Target, a HEAT repeat protein from Actinomycetes (possibly one domain of it): MTPSSPTAPPAGAHPRVLLAAAAAAFGEDAVVDWCCRLVGERERPDDPDLRWLGGSEDWPGYWCRVWGCRGLLYVWPPGEAGRGRTVDVVGQALRDEHWRVREMGLKVARARVLADLTGTVARLREDPNARVRAAAERALVALAAVDGPAD
Starting design, a 71-residue minibinder: MSLTEKEAKEVIREYVDYFFPEDMAEKAFEILLESPDLISKLGNDPDDSPEDNFKGGIYDYIIENDLYDIN

This is the structural model for those sequences.
């Protein structure tokens, strides 16, 4: 079976550029699926090189979950069809055992304004990790901005 | 268990050689080696080795300082 990737990711590139390149090479839906699987599942043997997501297989295992979650800052389902899964996966990241995964989940919840996760985000204000607490505060500010007087 | 200065330099070298093309790796190396804030970004995860915590600090520093866009 011939490897599918004669194309390498842009070296030294910002994750925004890397994820755009991955989406162009593999399709955005495939990259969204890959990111979600990294957060919620283990890597598969036939997954692309983690360098497409700015990662490395030589790091502690929780980093794959971090990089999968970070990818969701830059790729997302184009319609409502996949949104439920991605919101659920971010919610899973917010409950991860590792603080770096929880922090990244909060960055995604903030950037994507995932109002469905407001309760979970609010509870992370009491997280044992200071960076997670700070990220939760920033996410709540963004989520509060969409609530308006009607809420 | 902290890293010595020699060990930190080796971690930075390995990091930039992996993630950066050859023509950018030396610039990235010099920037990271001379960065006054890098030590303040050392991770403090008790379950990780000092090397793995330092890699996390480098990761944080690169993102926060936009070092992926160096020319």
């Amino acid at each position: 079976m011939t490897p599918s990737s004669p194309t390498a990711p842009p070296a030294g590139a910002h994750p925004r550029v890397l994820l755009a390149a991955a989406a162009a090479a593999f399709g955005e839906d495939a990259v969204v699926d890959w990111c979600c699987r990294l957060v919620g599942e283990r890597e598969r043997p036939d997954d692309p090189d983690l360098r497409w997501l700015g990662g490395s297989e030589d790091w502690p295992g929780y980093w794959c979950r971090v990089w999968g979650c970070r990818g969701l800052l830059y790729v997302w389902p184009p319609g409502e069809a996949g949104r439920g899964r991605t919101v659920d996966v971010v919610g899973q990241a917010l409950r991860d055992e590792h603080w770096r995964v929880r922090e990244m989940g909060l960055k995604v919840a903030r950037a994507r304004v995932l109002a469905d996760l407001t309760g979970t985000v609010a509870r992370l204000r009491e997280d044992p990790n200071a960076r997670v607490r700070a990220a939760a505060e920033r996410a709540l500010v963004a989520l509060a901005a969409v609530d308006g007087p009607a809420d | 268990m902290s890293l010595t200065e020699k060990e930190a330099k080796e971690v930075i070298r390995e990091y930039v050689d992996y993630f950066f093309p050859e023509d950018m790796a030396e610039k990235a190396f010099e920037i990271l080696l001379e960065s006054p804030d890098l030590i303040s970004k050392l991770g403090n995860d008790p379950d990780d080795s000092p090397e793995d915590n330092f890699k996390g600090g480098i990761y944080d520093y690169i993102i926060e300082n936009d070092l992926y866009d160096i020319n």

The structures described here, and the verdicts on whether a mutation raised, lowered or preserved binding, were all computed, not measured.

### Mutant 1: p.Phe19Tyr

The starting design served as the first running best. Its Phe19, in the binder's first helix, packed on target residues Gly54, Gly55 and Trp59 and made a backbone-to-backbone hydrogen bond with target Gly12. The mutation kept the aromatic ring and added a hydroxyl.

The mutant was computed to be unfavorable, and Phe19 was kept. Tyr19 retained only its packing on Gly54. The added polar group probably suited this snug, largely nonpolar contact poorly.

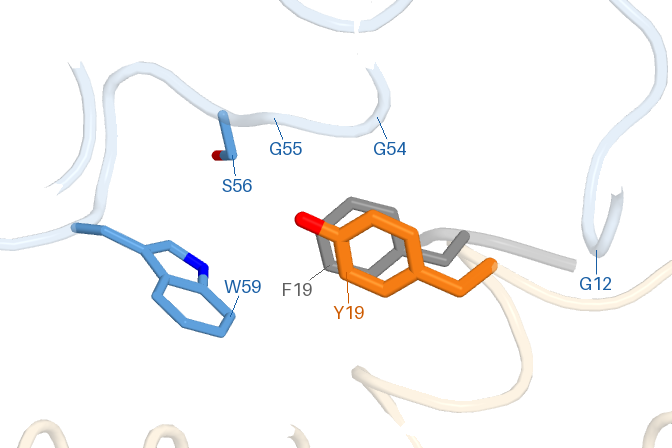
The p.Phe19Tyr mutation, with the old side chain in gray, the new one in orange and target residues Gly12, Gly54, Gly55, Ser56 and Trp59 in blue. In every panel, a dashed line is a polar contact in that particular model; only those that persist from model to model count as bonds in the text.

### Mutant 2: p.Asp45Thr

Asp45 lay in a binder loop and hydrogen-bonded to target His98. The mutation replaced its negatively charged side chain with a neutral one that can still hydrogen-bond.

It was predicted to be harmful, so the running best still carried Asp45. Thr45 made no lasting contact with the target. The loss of the acid's charge beside a histidine may explain the result, since threonine's hydroxyl did not take over the bond.

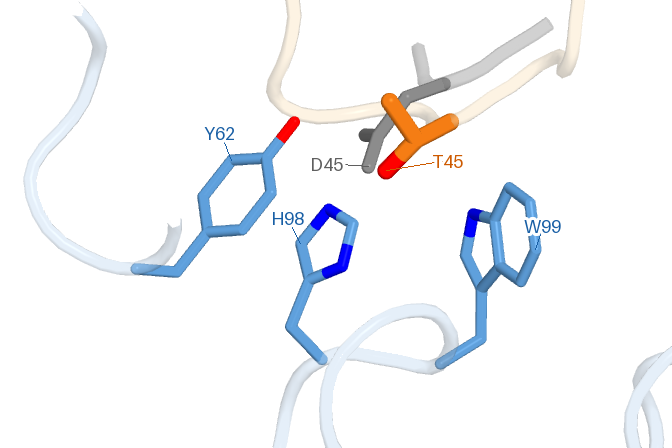
The p.Asp45Thr mutation near target residues Tyr62, His98 and Trp99.

### Mutant 3: p.Tyr59Asp

Tyr59, in the binder's third helix, packed on target Trp63. The mutation exchanged a large aromatic side chain for a small, charged one.

This change, too, was computed to be unfavorable, and it was dropped. Asp59 formed a salt bridge with target Arg70, while Asp48 gained a hydrogen bond to His98 and Asp45 packed on Trp99. Against that, the hydrogen bonds from Asp45 to His98 and from the Gly56 backbone to Arg100 disappeared. The new salt bridge apparently did not repay the lost aromatic packing on the tryptophan.

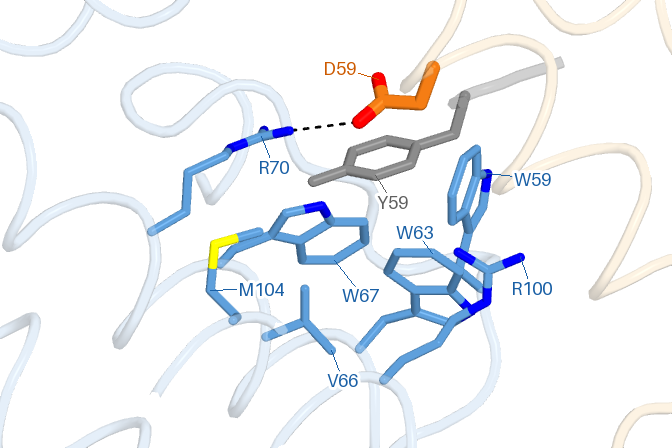
The p.Tyr59Asp mutation, with target residues Trp59, Trp63, Val66, Trp67, Arg70, Arg100 and Met104.

### Mutant 4: p.Phe19Leu

Position 19 was changed again, starting from the same running best. Phe19 still had its packing on target Gly54, Gly55 and Trp59 and its backbone bond with Gly12. Leucine is also nonpolar, but smaller and without a ring.

The mutation was predicted to be very harmful, and Phe19 stayed. Leu19 kept the backbone bond but lost all the packing. Elsewhere, Tyr18 gained contact with Gly55, and Asp48 exchanged its contacts with Tyr62 for a hydrogen bond to His98, which Asp45 no longer held. Greasiness alone seemed insufficient here; the aromatic ring was probably needed to cover the glycines and Trp59.

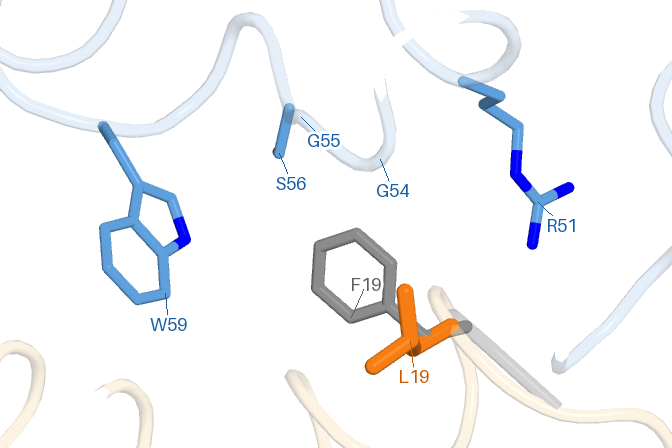
The p.Phe19Leu mutation, shown with target residues Arg51, Gly54, Gly55, Ser56 and Trp59.

### Mutant 5: p.Tyr15Phe/p.Asp52Met/p.Gly56Asp/p.Asp66Tyr

Four positions changed together. In the first helix, Tyr15 packed on target Trp59. In the third, Asp52 packed on Pro60, and the backbone of Gly56 hydrogen-bonded to Arg100. Asp66, in a loop, had only marginal contact with His14.

The combination was computed to be strongly unfavorable, and none of it was carried forward. The model did not settle on a trustworthy placement for the mutant, so its contacts cannot be compared. A bulkier, charged residue in place of Gly56 could have disturbed the close approach of the third helix, but the four effects cannot be separated.

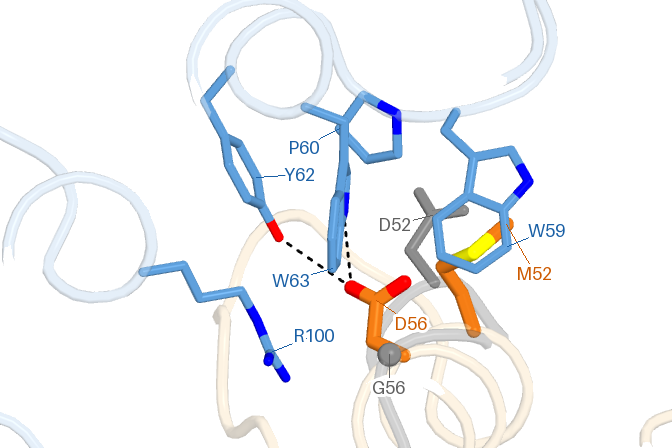
The p.Gly56Asp and p.Asp52Met mutations around target residues Trp59, Pro60, Tyr62, Trp63 and Arg100.

### Mutant 6: p.Met24Leu/p.Asp66Leu/p.Tyr68His/p.Asp69Glu

Of these four residues, Tyr68 contributed most: from a loop near the end of the binder, it packed on target Ala13, His14 and Pro15. Met24, in the second helix, grazed Gly12, Asp66 grazed His14, and Asp69 had no steady contact.

Together the mutations were predicted to be very harmful, leaving the running best unaltered. No reliable binding arrangement emerged. Replacing the broad ring of Tyr68 with the smaller, more polar histidine is one plausible cause, though the other three changes may have contributed.

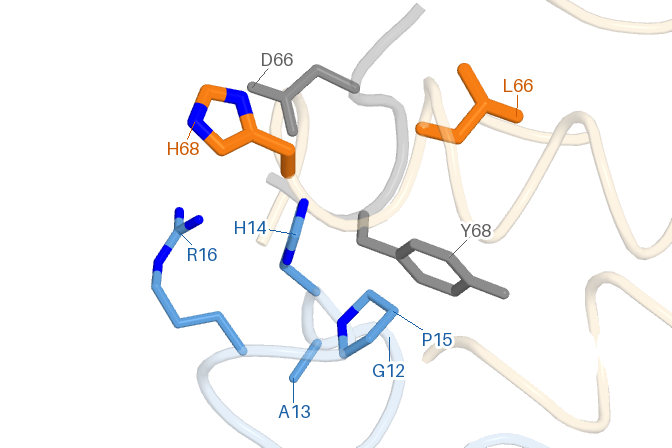
The p.Tyr68His and p.Asp66Leu mutations, laid onto the pose of the running best, near target residues Gly12, Ala13, His14, Pro15 and Arg16.

### Mutant 7: p.Gly56Ala

The binder's Gly56, in the third helix, touched the target through its backbone, which hydrogen-bonded to Arg100. The mutation added a single methyl group.

It was computed to be favorable, and p.Gly56Ala entered the running best. The bond to Arg100 was gone, but Ala56 packed on target Trp63. At the far end of the binder, Asp69 gained a backbone-to-backbone hydrogen bond with Gly12 and packed on Ala13. The methyl group likely helped by giving the tryptophan a small nonpolar partner; alanine also generally stabilizes helices better than glycine.

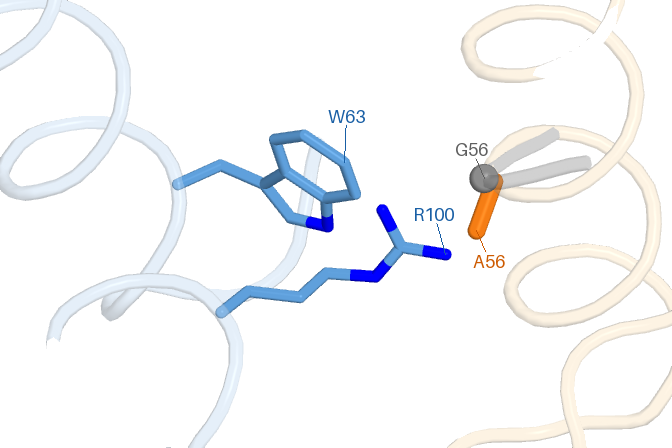
The p.Gly56Ala mutation beside target residues Trp63 and Arg100.

### Mutant 8: p.Tyr18Phe/p.Leu42Gln/p.Tyr59His/p.Ile63Phe

On the background carrying Ala56, four more residues were changed. Tyr18, in the first helix, packed on target Arg51 and Ser56. Tyr59 now packed on both Trp59 and Trp63. Leu42, in a loop, and Ile63, in the third helix, had no steady contact with the target.

The set was predicted to be helpful, and all four mutations joined the running best. Phe18 kept the contacts of Tyr18, and Gln42 remained without any. His59 still packed on both tryptophans and added a hydrogen bond to Trp67, while Phe63 packed on Pro15. Tyr68 also reached Gly12, although Phe19 lost its packing on Gly54. The new contacts at positions 59 and 63 offer a likely explanation, but no single mutation can be credited.

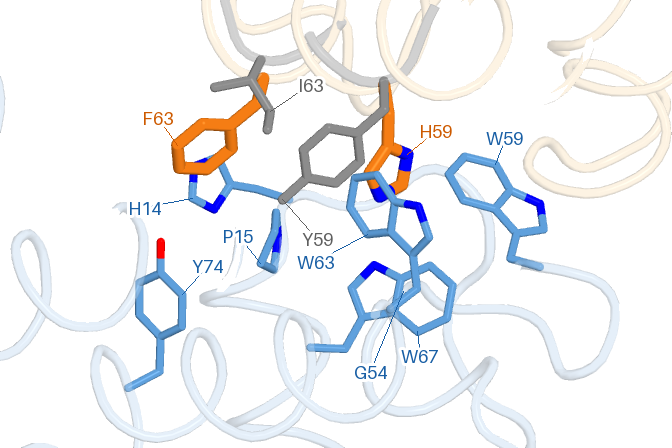
The p.Tyr59His and p.Ile63Phe mutations, with target residues His14, Pro15, Gly54, Trp59, Trp63, Trp67 and Tyr74.

### Mutant 9: p.Phe19Tyr on the new background

The mutation first made in the starting design was repeated in the updated running best, where Phe19 packed on target Gly55 and Trp59 and kept its backbone bond with Gly12.

Here it was computed to be strongly unfavorable, and Phe19 was retained. Tyr19 held the backbone bond but lost its packing on both residues. As before, the extra hydroxyl was probably a poor fit for a contact built on nonpolar packing.

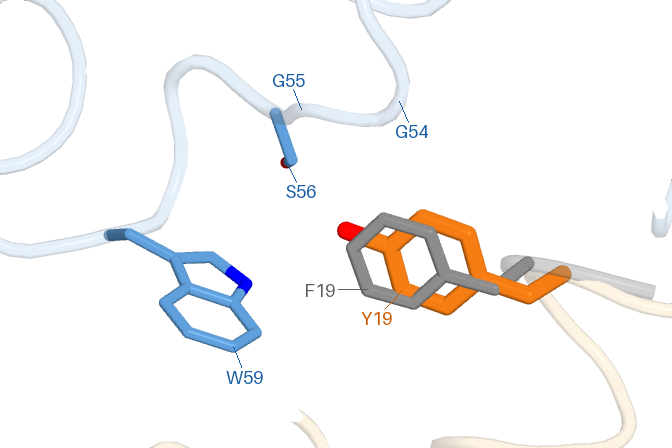
The p.Phe19Tyr mutation in the updated running best, near target residues Gly54, Gly55, Ser56 and Trp59.

### Mutant 10: p.Asp45Trp/p.Phe63Asn/p.Tyr68Leu/p.Asp69Ile

All four residues touched the target. Asp45 hydrogen-bonded to His98 and Trp99; Phe63 packed on Pro15; Tyr68 packed on Gly12, Ala13, His14 and Pro15; and Asp69 packed on Ala13 and shared a backbone bond with Gly12.

The mutant was predicted to be very harmful and was set aside. Its position on the target could not be modelled with confidence. The mutations removed an acid and two aromatic rings from the interface, which may be reason enough, but their separate shares are unknown.

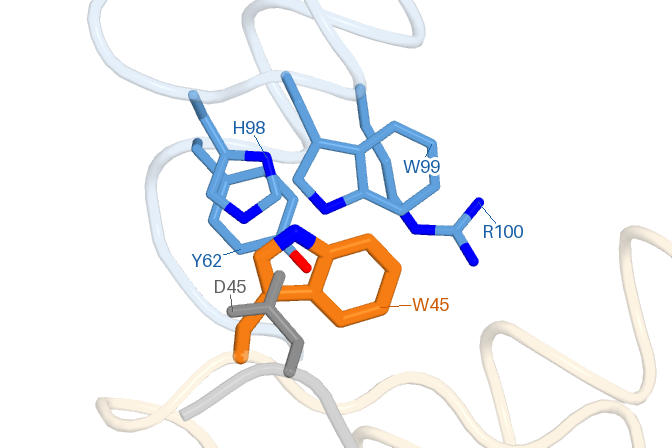
The p.Asp45Trp mutation, laid onto the pose of the running best, near target residues Tyr62, His98, Trp99 and Arg100.

### Mutant 11: p.Tyr15Phe/p.Asp52Glu/p.Lys55Arg/p.Asp60Gln

These were mostly conservative exchanges. Tyr15 and Lys55 both packed on target Trp59, and Asp52 packed on Pro60. Asp60, in the third helix, formed salt bridges with Arg100 and Arg131.

Even so, the combination was computed to be strongly unfavorable, and the running best did not change. Phe15, Glu52 and Arg55 kept their predecessors' packing. Gln60 hydrogen-bonded to Arg100 and Glu103 instead of forming salt bridges. Asp66 gained a bond to His14, while Tyr68 lost Gly12 and Asp69 its backbone bond. Losing the negative charge between two arginines is the most evident candidate, though not an isolated one.

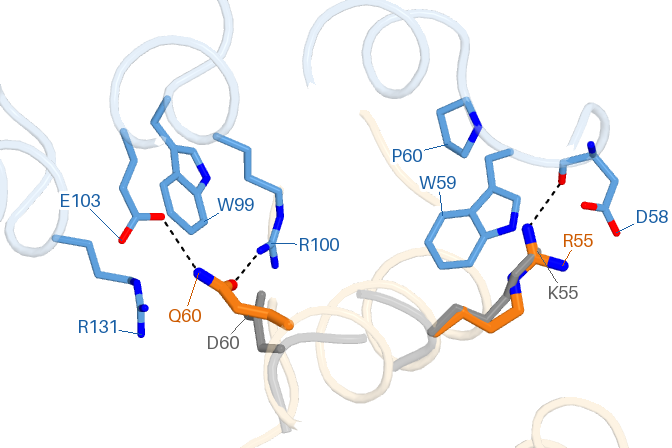
The p.Asp60Gln and p.Lys55Arg mutations around target residues Asp58, Trp59, Pro60, Trp99, Arg100, Glu103 and Arg131.

### Mutant 12: p.Phe18Leu/p.Pro21Ser/p.Met24Gln/p.Asp48Gly

Phe18 packed on target Arg51 and Ser56, and Pro21, in a loop, packed on Ala11. Met24 made only slight contact with Ala11 and Gly12. Asp48, in another loop, both hydrogen-bonded to and packed on Tyr62.

The group was predicted to be very harmful, and no part of it was adopted. Leu18 and Ser21 were left with faint contact, to Ser56 and Ala11 respectively; Gln24 was as peripheral as Met24; and Gly48 touched nothing steadily. Smaller side chains at three contacting positions probably weakened the interface in several places at once.

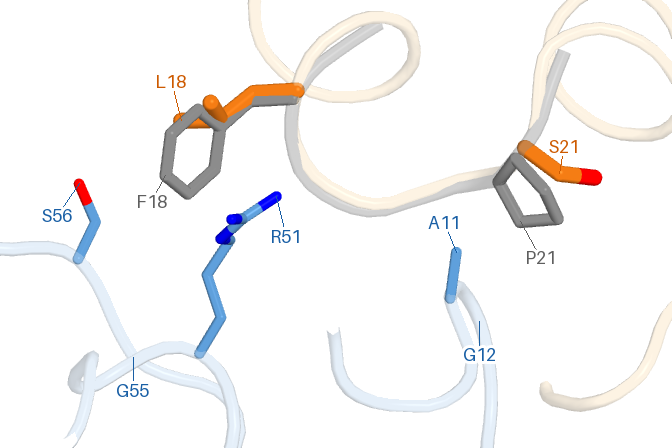
The p.Phe18Leu and p.Pro21Ser mutations, with target residues Ala11, Gly12, Arg51, Gly55 and Ser56.

### Mutant 13: p.Phe20Asp

Phe20, in the loop just after the first helix, packed on target Gly12. The mutation put a small, negatively charged side chain in place of the ring.

This single change was computed to be strongly unfavorable, so Phe20 remained. The model no longer gave a dependable arrangement of the two proteins. A charged group was presumably a poor substitute for a large nonpolar one against the glycine.

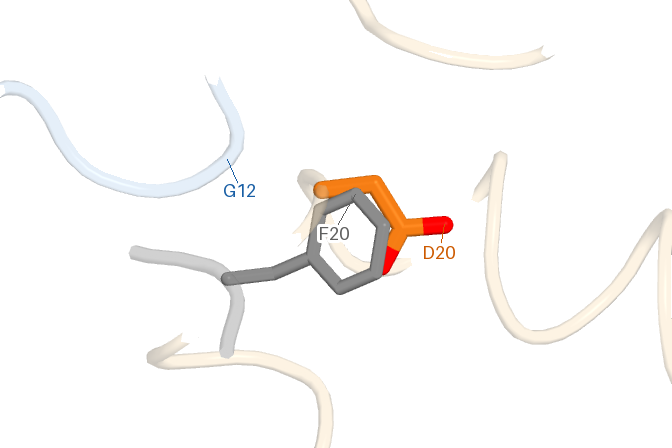
The p.Phe20Asp mutation beside target residue Gly12.

### Mutant 14: p.Ala56Gln

The alanine acquired earlier at position 56 packed on target Trp63. Glutamine is longer and polar.

The mutation was predicted to be very harmful, and Ala56 was kept. Once more, no convincing placement on the target was obtained. Glutamine was probably too large for the space that alanine occupied, and its polar end was ill matched to the tryptophan.

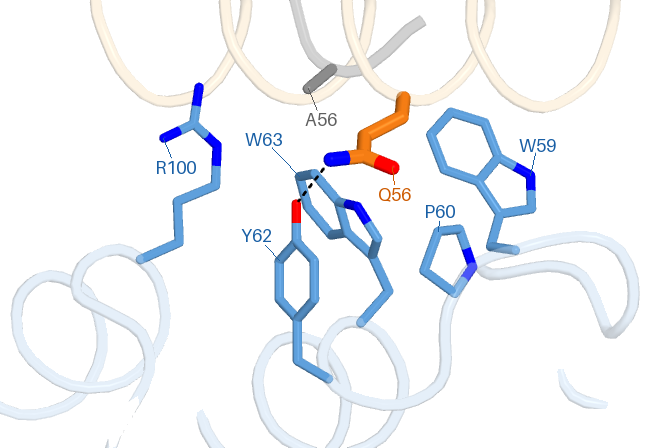
The p.Ala56Gln mutation among target residues Trp59, Pro60, Tyr62, Trp63 and Arg100.

### Mutant 15: p.Phe19His/p.His59Phe/p.Glu64Asp/p.Asp69Ile

Phe19 packed on target Gly55 and Trp59 and bonded to Gly12 through its backbone. His59 packed on Trp59 and Trp63 and hydrogen-bonded to Trp67. Glu64, in the third helix, only grazed Arg131, and Asp69 packed on Ala13 and held a backbone bond with Gly12.

The mutant was computed to be unfavorable, and the running best stood. Phe59 packed on Trp59, Trp63, Arg70 and Met104, and Ile70 gained contacts with Ala13, His14 and Val17. Ile69 kept its backbone bond, and Asp64 merely grazed Lys107. His19 kept its backbone bond but lost its packing, a loss that may have outweighed the gains, since histidine is more polar than phenylalanine.

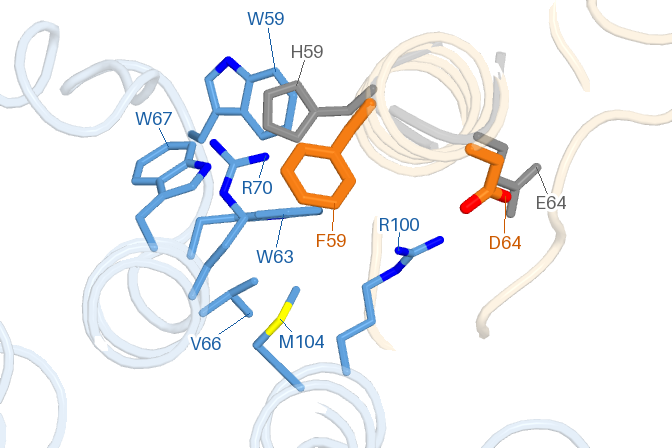
The p.His59Phe and p.Glu64Asp mutations near target residues Trp59, Trp63, Val66, Trp67, Arg70, Arg100 and Met104.

### Mutant 16: p.Tyr15Phe/p.Asp48Glu/p.Glu64Asn/p.Tyr68Ser

Tyr15 packed on target Trp59, Asp48 packed on and hydrogen-bonded to Tyr62, and Glu64 was peripheral to Arg131. Tyr68 covered Gly12, Ala13, His14 and Pro15.

Together these mutations were predicted to be very harmful, and they were discarded. Phe15 held its packing, Glu48 kept Tyr62 and added a bond to His98, and Asn64 hydrogen-bonded to Arg70. His59 and Asp66 also gained bonds, to Arg70 and His14. Ser68, however, touched nothing steadily, and Asp45 and Asp69 lost their bonds to His98 and Gly12. The missing ring at position 68 may have cost most, although the mutant does not prove it.

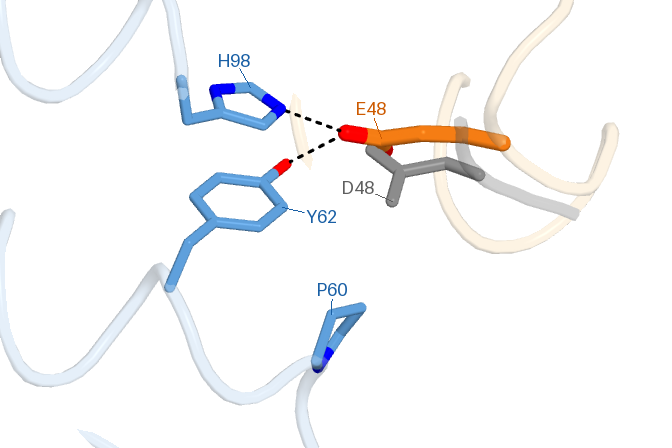
The p.Asp48Glu mutation, with target residues Pro60, Tyr62 and His98.

### Mutant 17: p.Phe63Ser

Phe63, in the third helix, packed on target Pro15. Serine is small and polar.

Made alone, the mutation was computed to be unfavorable, and Phe63 was retained. Ser63 had no steady contact, and Tyr68 lost its packing on Gly12. New packing of Asp48 on Pro60 and of His59 on Trp67 did not compensate. The proline probably favored a broad nonpolar partner over a short polar one.

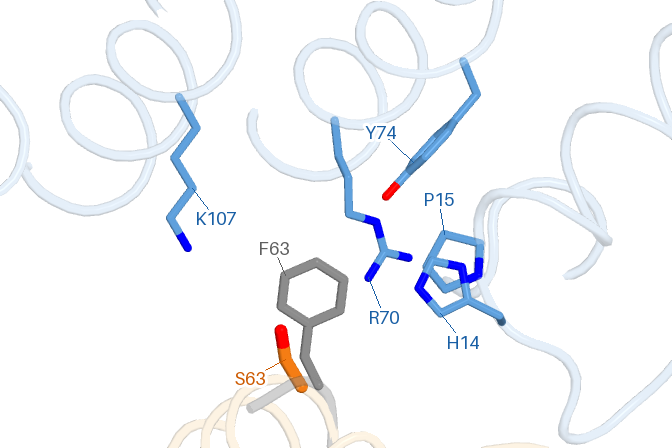
The p.Phe63Ser mutation near target residues His14, Pro15, Arg70, Tyr74 and Lys107.

### The final design

The last running best was the overall best. It combined p.Tyr18Phe, p.Leu42Gln, p.Gly56Ala, p.Tyr59His and p.Ile63Phe, and was predicted to bind far better than the starting design.

Final design: MSLTEKEAKEVIREYVDFFFPEDMAEKAFEILLESPDLISKQGNDPDDSPEDNFKAGIHDYIFENDLYDIN

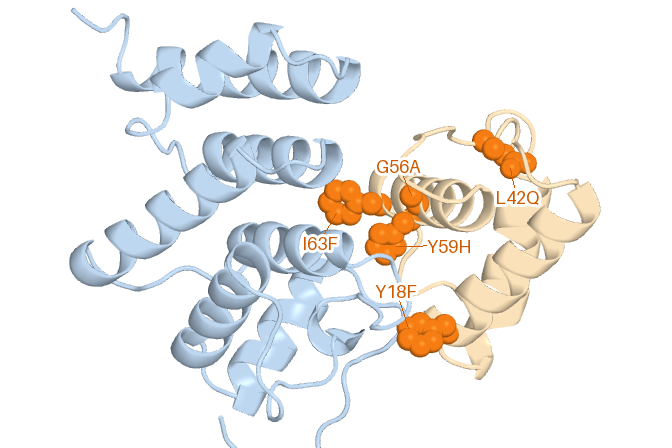
The whole final complex, with the target in pale blue, the binder in pale orange and the side chains that differ from the starting design as orange spheres.

### What this target wants from a binder

The predictions favored an interface built on aromatic and small nonpolar side chains, with acids at its polar edges. Position 19 called for phenylalanine: tyrosine and leucine each failed alone, and histidine failed in a group. Phenylalanine was also favored at position 20, where aspartate alone was very harmful, and at position 63 against Pro15, where serine alone was harmful.

Position 56, facing Trp63, favored a small residue. Alanine improved on glycine, whereas glutamine was very harmful. Position 59 appeared to need a ring among the target's tryptophans; histidine arrived in a successful group, but its own effect was not isolated.

Asp45 was preferred to threonine near His98. Asp60, between Arg100 and Arg131, and Tyr68, over residues 12 to 15, also looked important, but they were changed only in groups. The same doubt applied to Tyr15: phenylalanine appeared there only in failed groups, though it kept the packing on Trp59 wherever a pose could be read.

The predictions advised against polar or shortened side chains where rings covered the target's glycines, Pro15 or tryptophans, and against bulk at position 56. They also cautioned against counting new contacts as gains by themselves: the salt bridge of Asp59 to Arg70 came with a worse prediction, because what a mutation removed mattered as well.